# Nanobody substitutions against a MazG pyrophosphohydrolase domain

How can one binder satisfy a surface where greasy leucines and aromatic rings lie beside charged carboxylates? Covering the first is favorable, while burying the second without a partner is costly. This mostly helical site belongs to the putative catalytic core domain of a MazG NTP pyrophosphohydrolase.

Target sequence: MKLDITALQKEVYANKVAHHFNTTDTNFELLLMHGEMTELFHAILNKDQTNVQEEMADVAIYLLGLAEIMHVDLGQAIVDKLAIDEQRVYTADGRKHLKGQE

Starting nanobody: QVQLVESGGGLVQAGGSLRLSCAASGRTSNVGLVGWFRQAQGKEREFVATILWRGDSAYYTNSVKGRFTISRDDATNTVYLQMNSLKPEDTAIYYCAAMLRGNQRGAGDTLGWAYWGQGTQVTVSS

Predicted complex (target, then binder):
Amino acid sequence: MKLDITALQKEVYANKVAHHFNTTDTNFELLLMHGEMTELFHAILNKDQTNVQEEMADVAIYLLGLAEIMHVDLGQAIVDKLAIDEQRVYTADGRKHLKGQE
Amino acid sequence: QVQLVESGGGLVQAGGSLRLSCAASGRTSNVGLVGWFRQAQGKEREFVATILWRGDSAYYTNSVKGRFTISRDDATNTVYLQMNSLKPEDTAIYYCAAMLRGNQRGAGDTLGWAYWGQGTQVTVSS
Repeated sequence: MKLDITALQKEVYANKVAHHFNTTDTNFELLLMHGEMTELFHAILNKDQTNVQEEMADVAIYLLGLAEIMHVDLGQAIVDKLAIDEQRVYTADGRKHLKGQE
Repeated sequence: QVQLVESGGGLVQAGGSLRLSCAASGRTSNVGLVGWFRQAQGKEREFVATILWRGDSAYYTNSVKGRFTISRDDATNTVYLQMNSLKPEDTAIYYCAAMLRGNQRGAGDTLGWAYWGQGTQVTVSS
């Protein structure tokens, strides 16, 4: 199955609306996401692979919801950023530049 | 199955300071946030501040930013609210509350906070 990130972030948002979850306070959503990132960190340190999977999903779902709240098309943003990063090259001295700017 | 006990309230003159304490006990492993609400006479309970139960990140309502600091002591399972530069409008009963992990209601939505303390009175005289 291919996942549609744009559809997923809308689905996450629709679920928030349906359950009367927070859809307006972006700073509070970021706090909650930070909490799940802390839990992911501990799950990795404790080698708890089931919890790692769950915490990764939690972090991603918060990010998808935040993207919809902030009107960011996360899928397009990722595609655009990957295209930019693919065009970067590094010289032997470690400097970065775009392809064709040698 | 989380018990929250507040202390540290009292009477203070405007410009003064107080530190509130919230001792948490019981099954705290699923607690995500501990925070403070306040209720002035004749008003609804309003959100003040919260901190991650495991972590140092905090979140404040706008009217207390720069004056109040929330912190926690992991060794004693206690959350503190340091209240500086107190104003008469800070007069209220202050309640400690706990939000479980996975709750996604907004900070000010009291339905998202599963456990509450009994409250401690703070009175700021002019």

All structures and binding outcomes here come from computation, not measurement. Numbering runs sequentially along each chain rather than by an antibody scheme. Substitutions are always in the nanobody, and each mutant is compared with the template, the best design so far.

## Tyr59Gly and Arg101Asn

CDR2's Tyr59 hydrogen-bonds to target Asp25 and lies against Asn27 and Phe28, while CDR3's Arg101 forms salt bridges with target Glu36, Glu39 and Glu55. What if both shrink?

Result: Predicted affinity is far lower, and no reliable pose emerges. Losing the ring, the charge or both could be responsible.

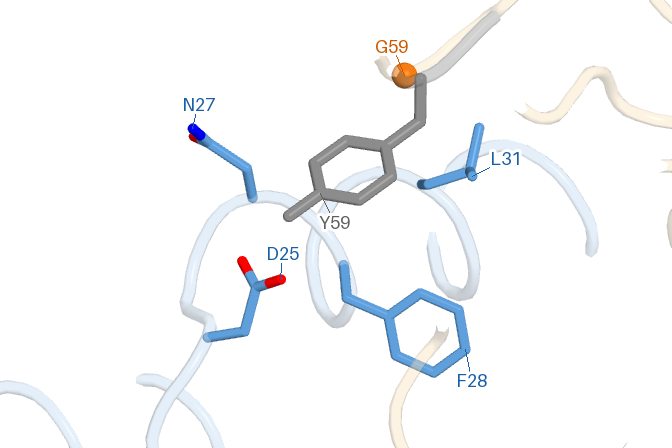
Tyr59Gly near target Asp25, Asn27 and Phe28, with the old side chain gray, the new orange and target residues blue. The close-ups each come from a single predicted structure, whose polar contacts are dashed; only those that persist from model to model count as bonds in the text.

## Leu33Phe and Ser57Asn

CDR1's Leu33 nestles against target Phe28, Leu31 and Leu32, and CDR2's Ser57 hydrogen-bonds to target His34. How do larger replacements fare?

Result: The pair is predicted to weaken binding. Phe33 loses Phe28, Asn57 trades the hydrogen bond for contact with Leu31, and binder Leu52 leaves Leu31 and His34. Added bulk may disturb the fit.

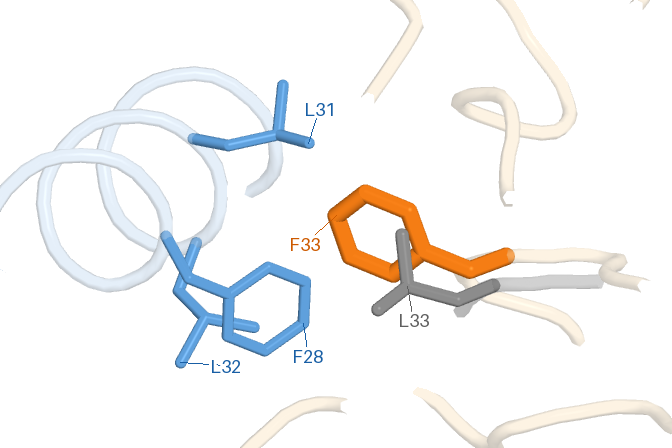
Leu33Phe beside target Phe28, Leu31 and Leu32.

## Gly102Leu

Gly102, in CDR3, makes no lasting contact with the target. What does a side chain do here?

Result: Predicted affinity is higher, and Leu102 joins the template. It rests against target Glu36 and Asp58, probably filling empty space. That apparently outweighs binder Met99 leaving Phe28 and Arg101 losing its salt bridge to Glu39.

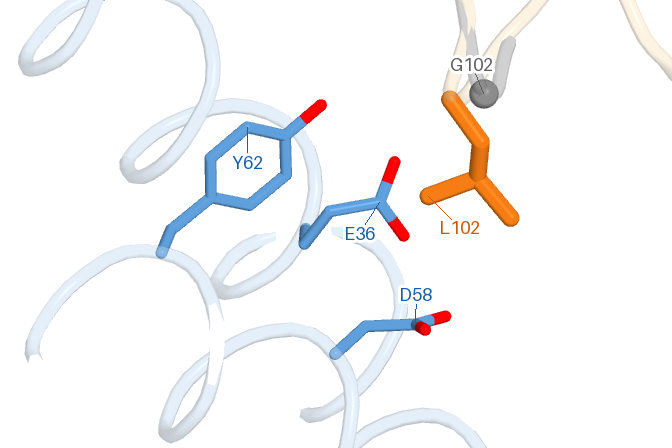
Gly102Leu with target Glu36, Asp58 and Tyr62.

## Ser57Met and Ala107Pro

Ser57 hydrogen-bonds to target His34, and CDR3's Ala107 touches target Phe28. What follows from methionine and proline?

Result: Together they are predicted to strengthen binding, and both are kept. Met57 covers Leu31 and His34, while Pro107 stays on Phe28. Binder Gln104 gains target Leu32, and binder Arg105 gains target His20. Broader nonpolar contact or a stiffer loop could explain the gain.

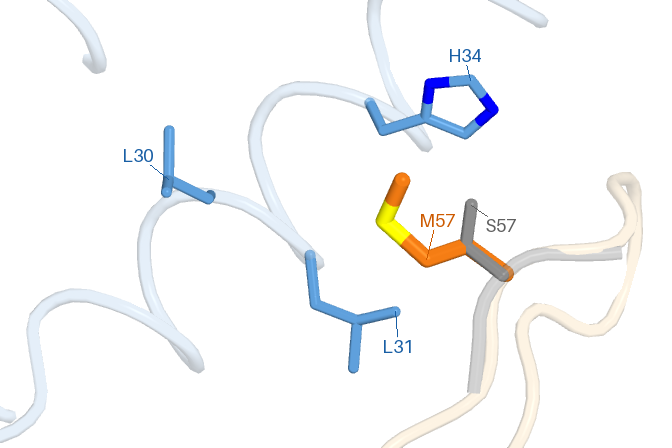
Ser57Met with target Leu30, Leu31 and His34.

## Met57Asn and Arg101His

Met57 covers target Leu31 and His34, while Arg101 pairs with target Glu36 and Glu55 and leans on Glu39. Can shorter polar residues stand in?

Result: Predicted affinity falls sharply. Asn57 retains only His34, and His101, shorter and mostly neutral, holds no steady contact. Binder Leu102 shifts from Asp58 toward target Leu32, Gly35 and Tyr62, which evidently does not compensate.

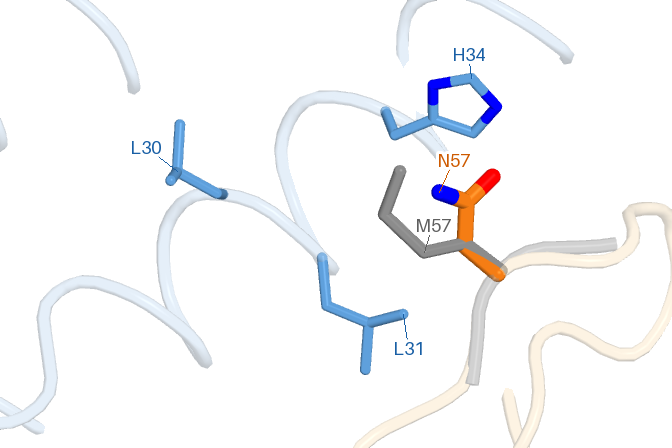
Met57Asn with target Leu30, Leu31 and His34.

## Arg54Tyr, Leu102Tyr and Arg105Leu

CDR2's Arg54 forms a salt bridge with target Glu39 and a hydrogen bond with His42. Leu102 touches target Glu36 and Asp58, and Arg105 touches His20. What happens when all three change?

Result: The mutant is predicted to weaken binding greatly. Tyr102 hydrogen-bonds to Asp58 and Leu105 adds target Phe21, but Tyr54 only grazes Thr38 and Glu39. The lost salt bridge is a plausible, unisolated cause.

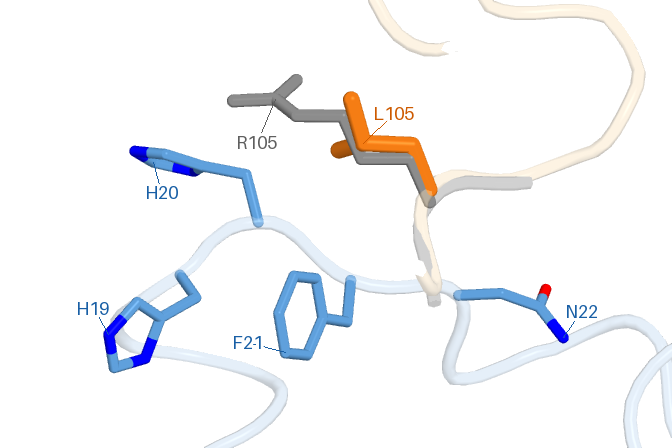
Arg105Leu with target His19, His20, Phe21 and Asn22.

## Met57Phe, Gln104Arg and Pro107Leu

CDR3's Gln104 hydrogen-bonds to target Lys16, touches Phe21, Leu32 and Tyr62, and bonds backbone to backbone with Asn22. Met57 sits on target Leu31 and His34, and Pro107 on Phe28. How does enlarging all three play out?

Result: Predicted affinity is much lower, with no trustworthy pose. Crowding is possible, but no contacts are available to confirm it.

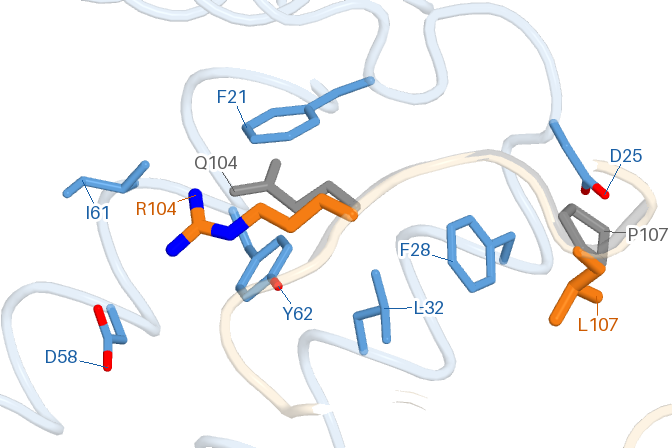
Gln104Arg and Pro107Leu with target Phe21, Phe28, Leu32 and Tyr62.

## Arg101Pro

Arg101 bridges target Glu36 and Glu55. What does proline alone do?

Result: This substitution is predicted to weaken binding severely. Pro101 has no stable contact, and binder Leu33, Arg54 and Leu102 lose packing against target Leu32, Glu39 and Asp58, respectively. The acidic cluster probably needs arginine's long, charged side chain, though proline may also bend the loop.

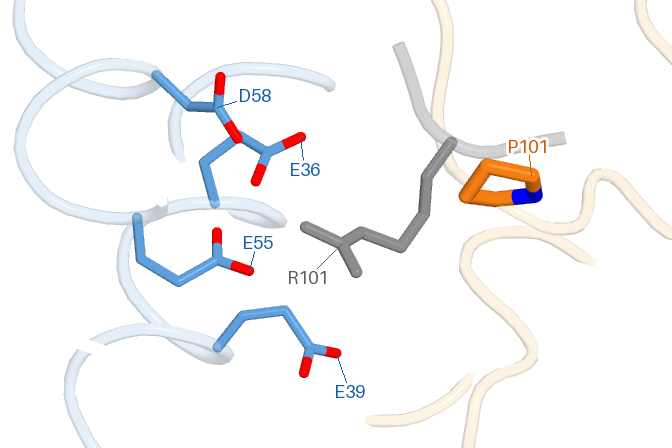
Arg101Pro facing target Glu36, Glu39, Glu55 and Asp58.

## Ala58Thr, Met99Lys and Asn103Gln

CDR2's Ala58 and CDR3's Met99 and Asn103 merely brush target Leu31, Phe28 and Leu32, respectively. Do such marginal positions matter?

Result: Predicted affinity rises, and all three enter the template. Lys99 settles against Phe28, and binder Leu102 gains target Tyr62, while Thr58 and Gln103 remain peripheral. Lysine's chain and charge can both suit an aromatic ring, but the credit cannot be divided.

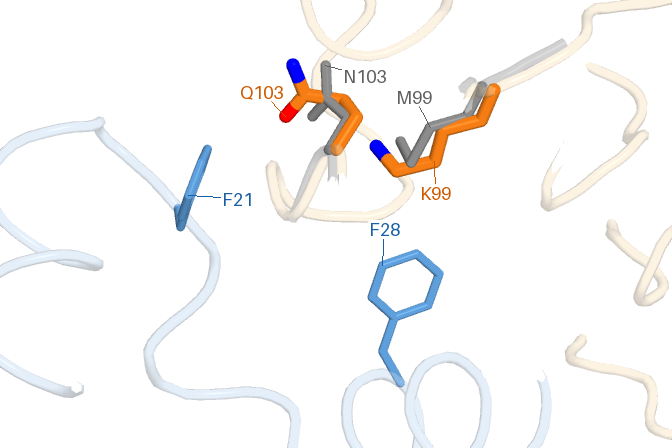
Asn103Gln and Met99Lys with target Phe21 and Phe28.

## Arg54Tyr and Lys99Ile

Arg54 engages target Glu39 and His42, and Lys99 lies on target Phe28. What if both become uncharged?

Result: The pair is predicted to weaken binding drastically, and the pose becomes uncertain. Both mutants containing Tyr54 fare poorly, suggesting that Glu39 favors a positive partner, although neither isolates it.

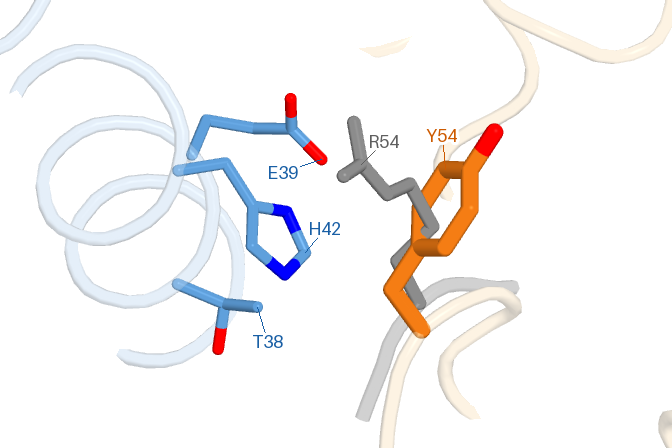
Arg54Tyr with target Thr38, Glu39 and His42.

## Gln104Arg

Gln104 hydrogen-bonds to target Lys16 amid Phe21, Leu32 and Tyr62. What does arginine do here on its own?

Result: Predicted affinity is lower. Arg104 keeps Phe21, Tyr62 and the backbone bond to target Asn22, but loses Lys16 and Leu32. A likely reason is that glutamine's compact amide can accept a hydrogen bond from lysine, whereas arginine brings a like charge.

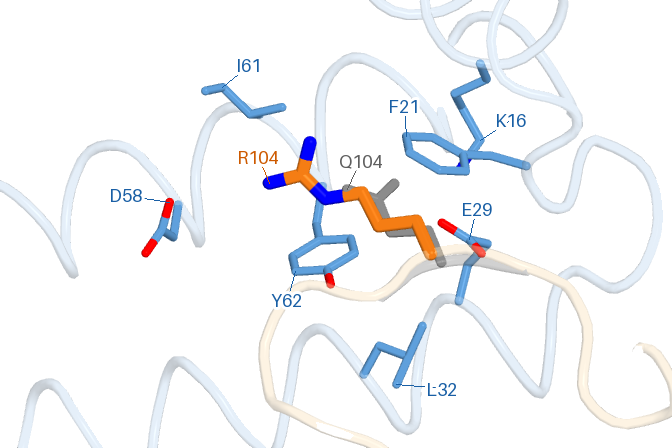
Gln104Arg with target Lys16, Phe21, Leu32 and Tyr62.

## Tyr59Leu, Gln104Glu and Asp109Leu

Tyr59 bonds to target Asp25, Gln104 bonds to target Lys16, and CDR3's Asp109 skims target His20. How do two leucines and a glutamate compare?

Result: Predicted affinity drops steeply, without a dependable pose. Leu59 lacks tyrosine's hydroxyl, and Glu104, though it could pair with Lys16, may bury a charge among nonpolar groups.

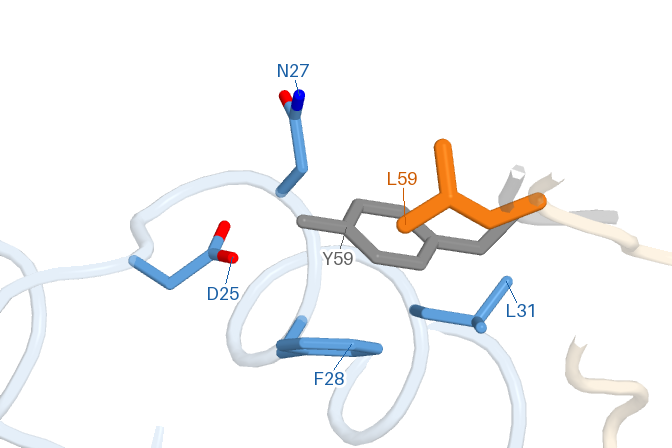
Tyr59Leu with target Asp25, Asn27 and Phe28.

## Leu52Ile, Arg54Gln and Tyr59Thr

In CDR2, Leu52 lies along target Leu31, His34 and Gly35, Arg54 pairs with Glu39, and Tyr59 spans Asp25, Asn27 and Phe28. What does remodelling this loop do?

Result: It is predicted to weaken binding greatly, and no convincing complex forms. Branching, charge and reach change together, so the cause is unresolved.

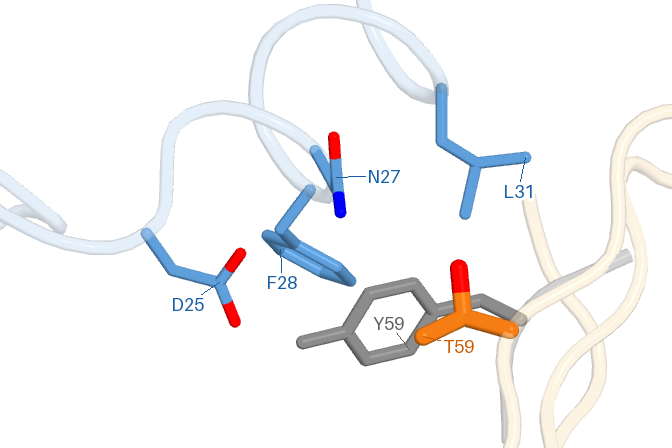
Tyr59Thr, overlaid on the template's pose, with target Asp25, Asn27 and Phe28.

## Thr50Ile, Arg101Tyr and Gln104Tyr

CDR2's Thr50 grazes target Leu31, Arg101 pairs with Glu36 and Glu55, and Gln104 bonds to Lys16. How does a more hydrophobic set perform?

Result: Predicted affinity is far lower, and the nanobody cannot be placed reliably. Tyrosine cannot replace the salt bridges at 101 and may be too bulky at 104.

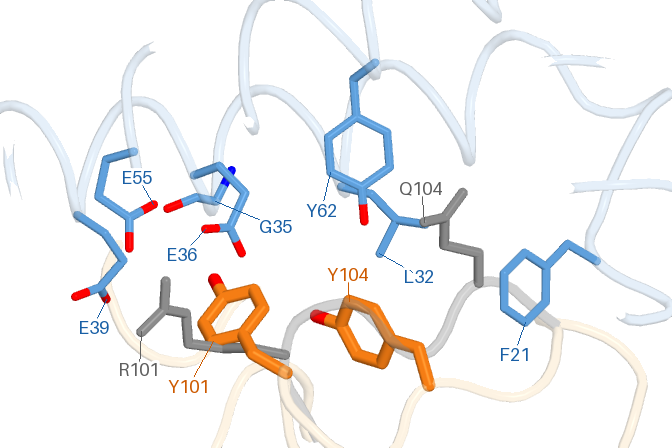
Gln104Tyr and Arg101Tyr, overlaid on the template's pose, with target Phe21, Glu36, Glu55 and Tyr62.

## Arg101Lys, Leu102Phe and Pro107Val

Arg101 bridges target Glu36 and Glu55, Leu102 touches Glu36, Asp58 and Tyr62, and Pro107 meets Phe28. Are chemically similar residues interchangeable?

Result: The set is predicted to weaken binding substantially. Val107 keeps Phe28, but Lys101 forms no salt bridge and Phe102 only brushes target Phe21. Charge alone may not replace arginine's forked tip, or the new ring may displace the loop.

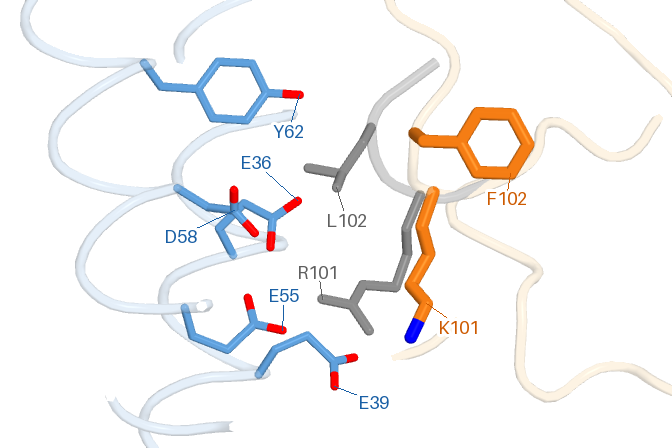
Arg101Lys and Leu102Phe with target Glu36, Glu55, Asp58 and Tyr62.

## Leu33Ser, Tyr59Pro and Arg105Thr

Leu33 and Tyr59 both touch target Phe28, and Arg105 rests on target His20. What comes of shortening all three?

Result: Predicted affinity plunges, leaving no credible pose. Uncovering the target's hydrophobic patch may contribute, as may proline's backbone restriction.

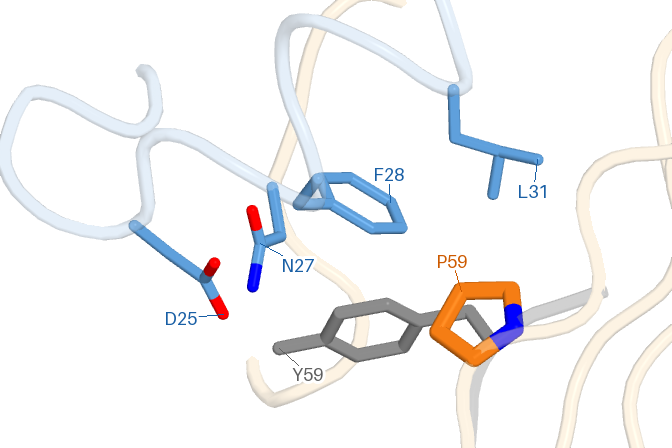
Tyr59Pro, overlaid on the template's pose, with target Asp25, Asn27 and Phe28.

## Pro107Ala

Pro107 contacts target Phe28. What if the original alanine returns?

Result: Predicted affinity is essentially unchanged, and the template keeps proline. Ala107 still meets Phe28, though binder Gln104 loses target Leu32. This suggests that Met57 supplied most of their earlier joint gain.

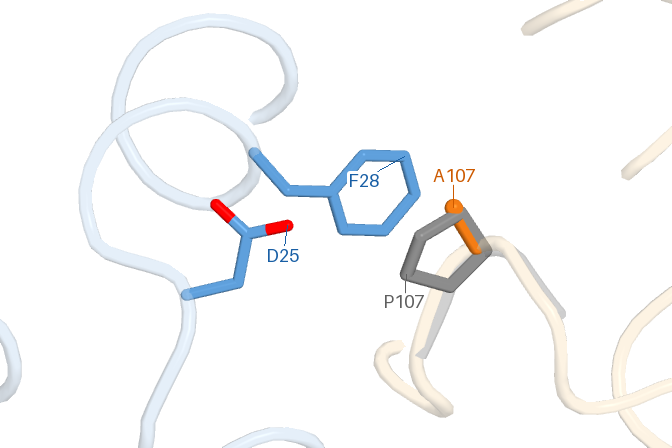
Pro107Ala with target Asp25 and Phe28.

## What this target wants from a binder

The best design carries Ser57Met, Ala58Thr, Met99Lys, Gly102Leu, Asn103Gln and Ala107Pro. Its modelled interface is confident, and its predicted affinity is far higher than the starting nanobody's.

Final nanobody: QVQLVESGGGLVQAGGSLRLSCAASGRTSNVGLVGWFRQAQGKEREFVATILWRGDMTYYTNSVKGRFTISRDDATNTVYLQMNSLKPEDTAIYYCAAKLRLQQRGPGDTLGWAYWGQGTQVTVSS

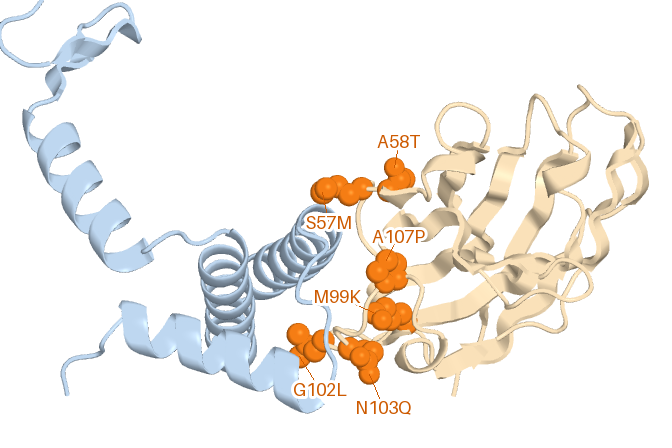
The final complex, with the target pale blue, the binder pale orange and side chains that differ from the start as orange spheres.

The predictions favor nonpolar cover for the target's Phe28, Leu31, Leu32 and His34, supplied by binder Leu33, Leu52 and Met57, with Lys99 and either proline or alanine at 107 against Phe28. They favor arginines at binder 101 and 54 facing the target's glutamates, and leucine at 102 filling the space by target Glu36, Asp58 and Tyr62. Binder Tyr59 and Gln104 combine packing with hydrogen bonds to target Asp25 and Lys16, respectively.

They disfavor proline at 101 and arginine at 104. With less certainty, since these substitutions come in groups, they also disfavor other replacements of Arg101, uncharged residues at 54, smaller ones at 59, asparagine at 57, and aromatic rings at 33 or 102.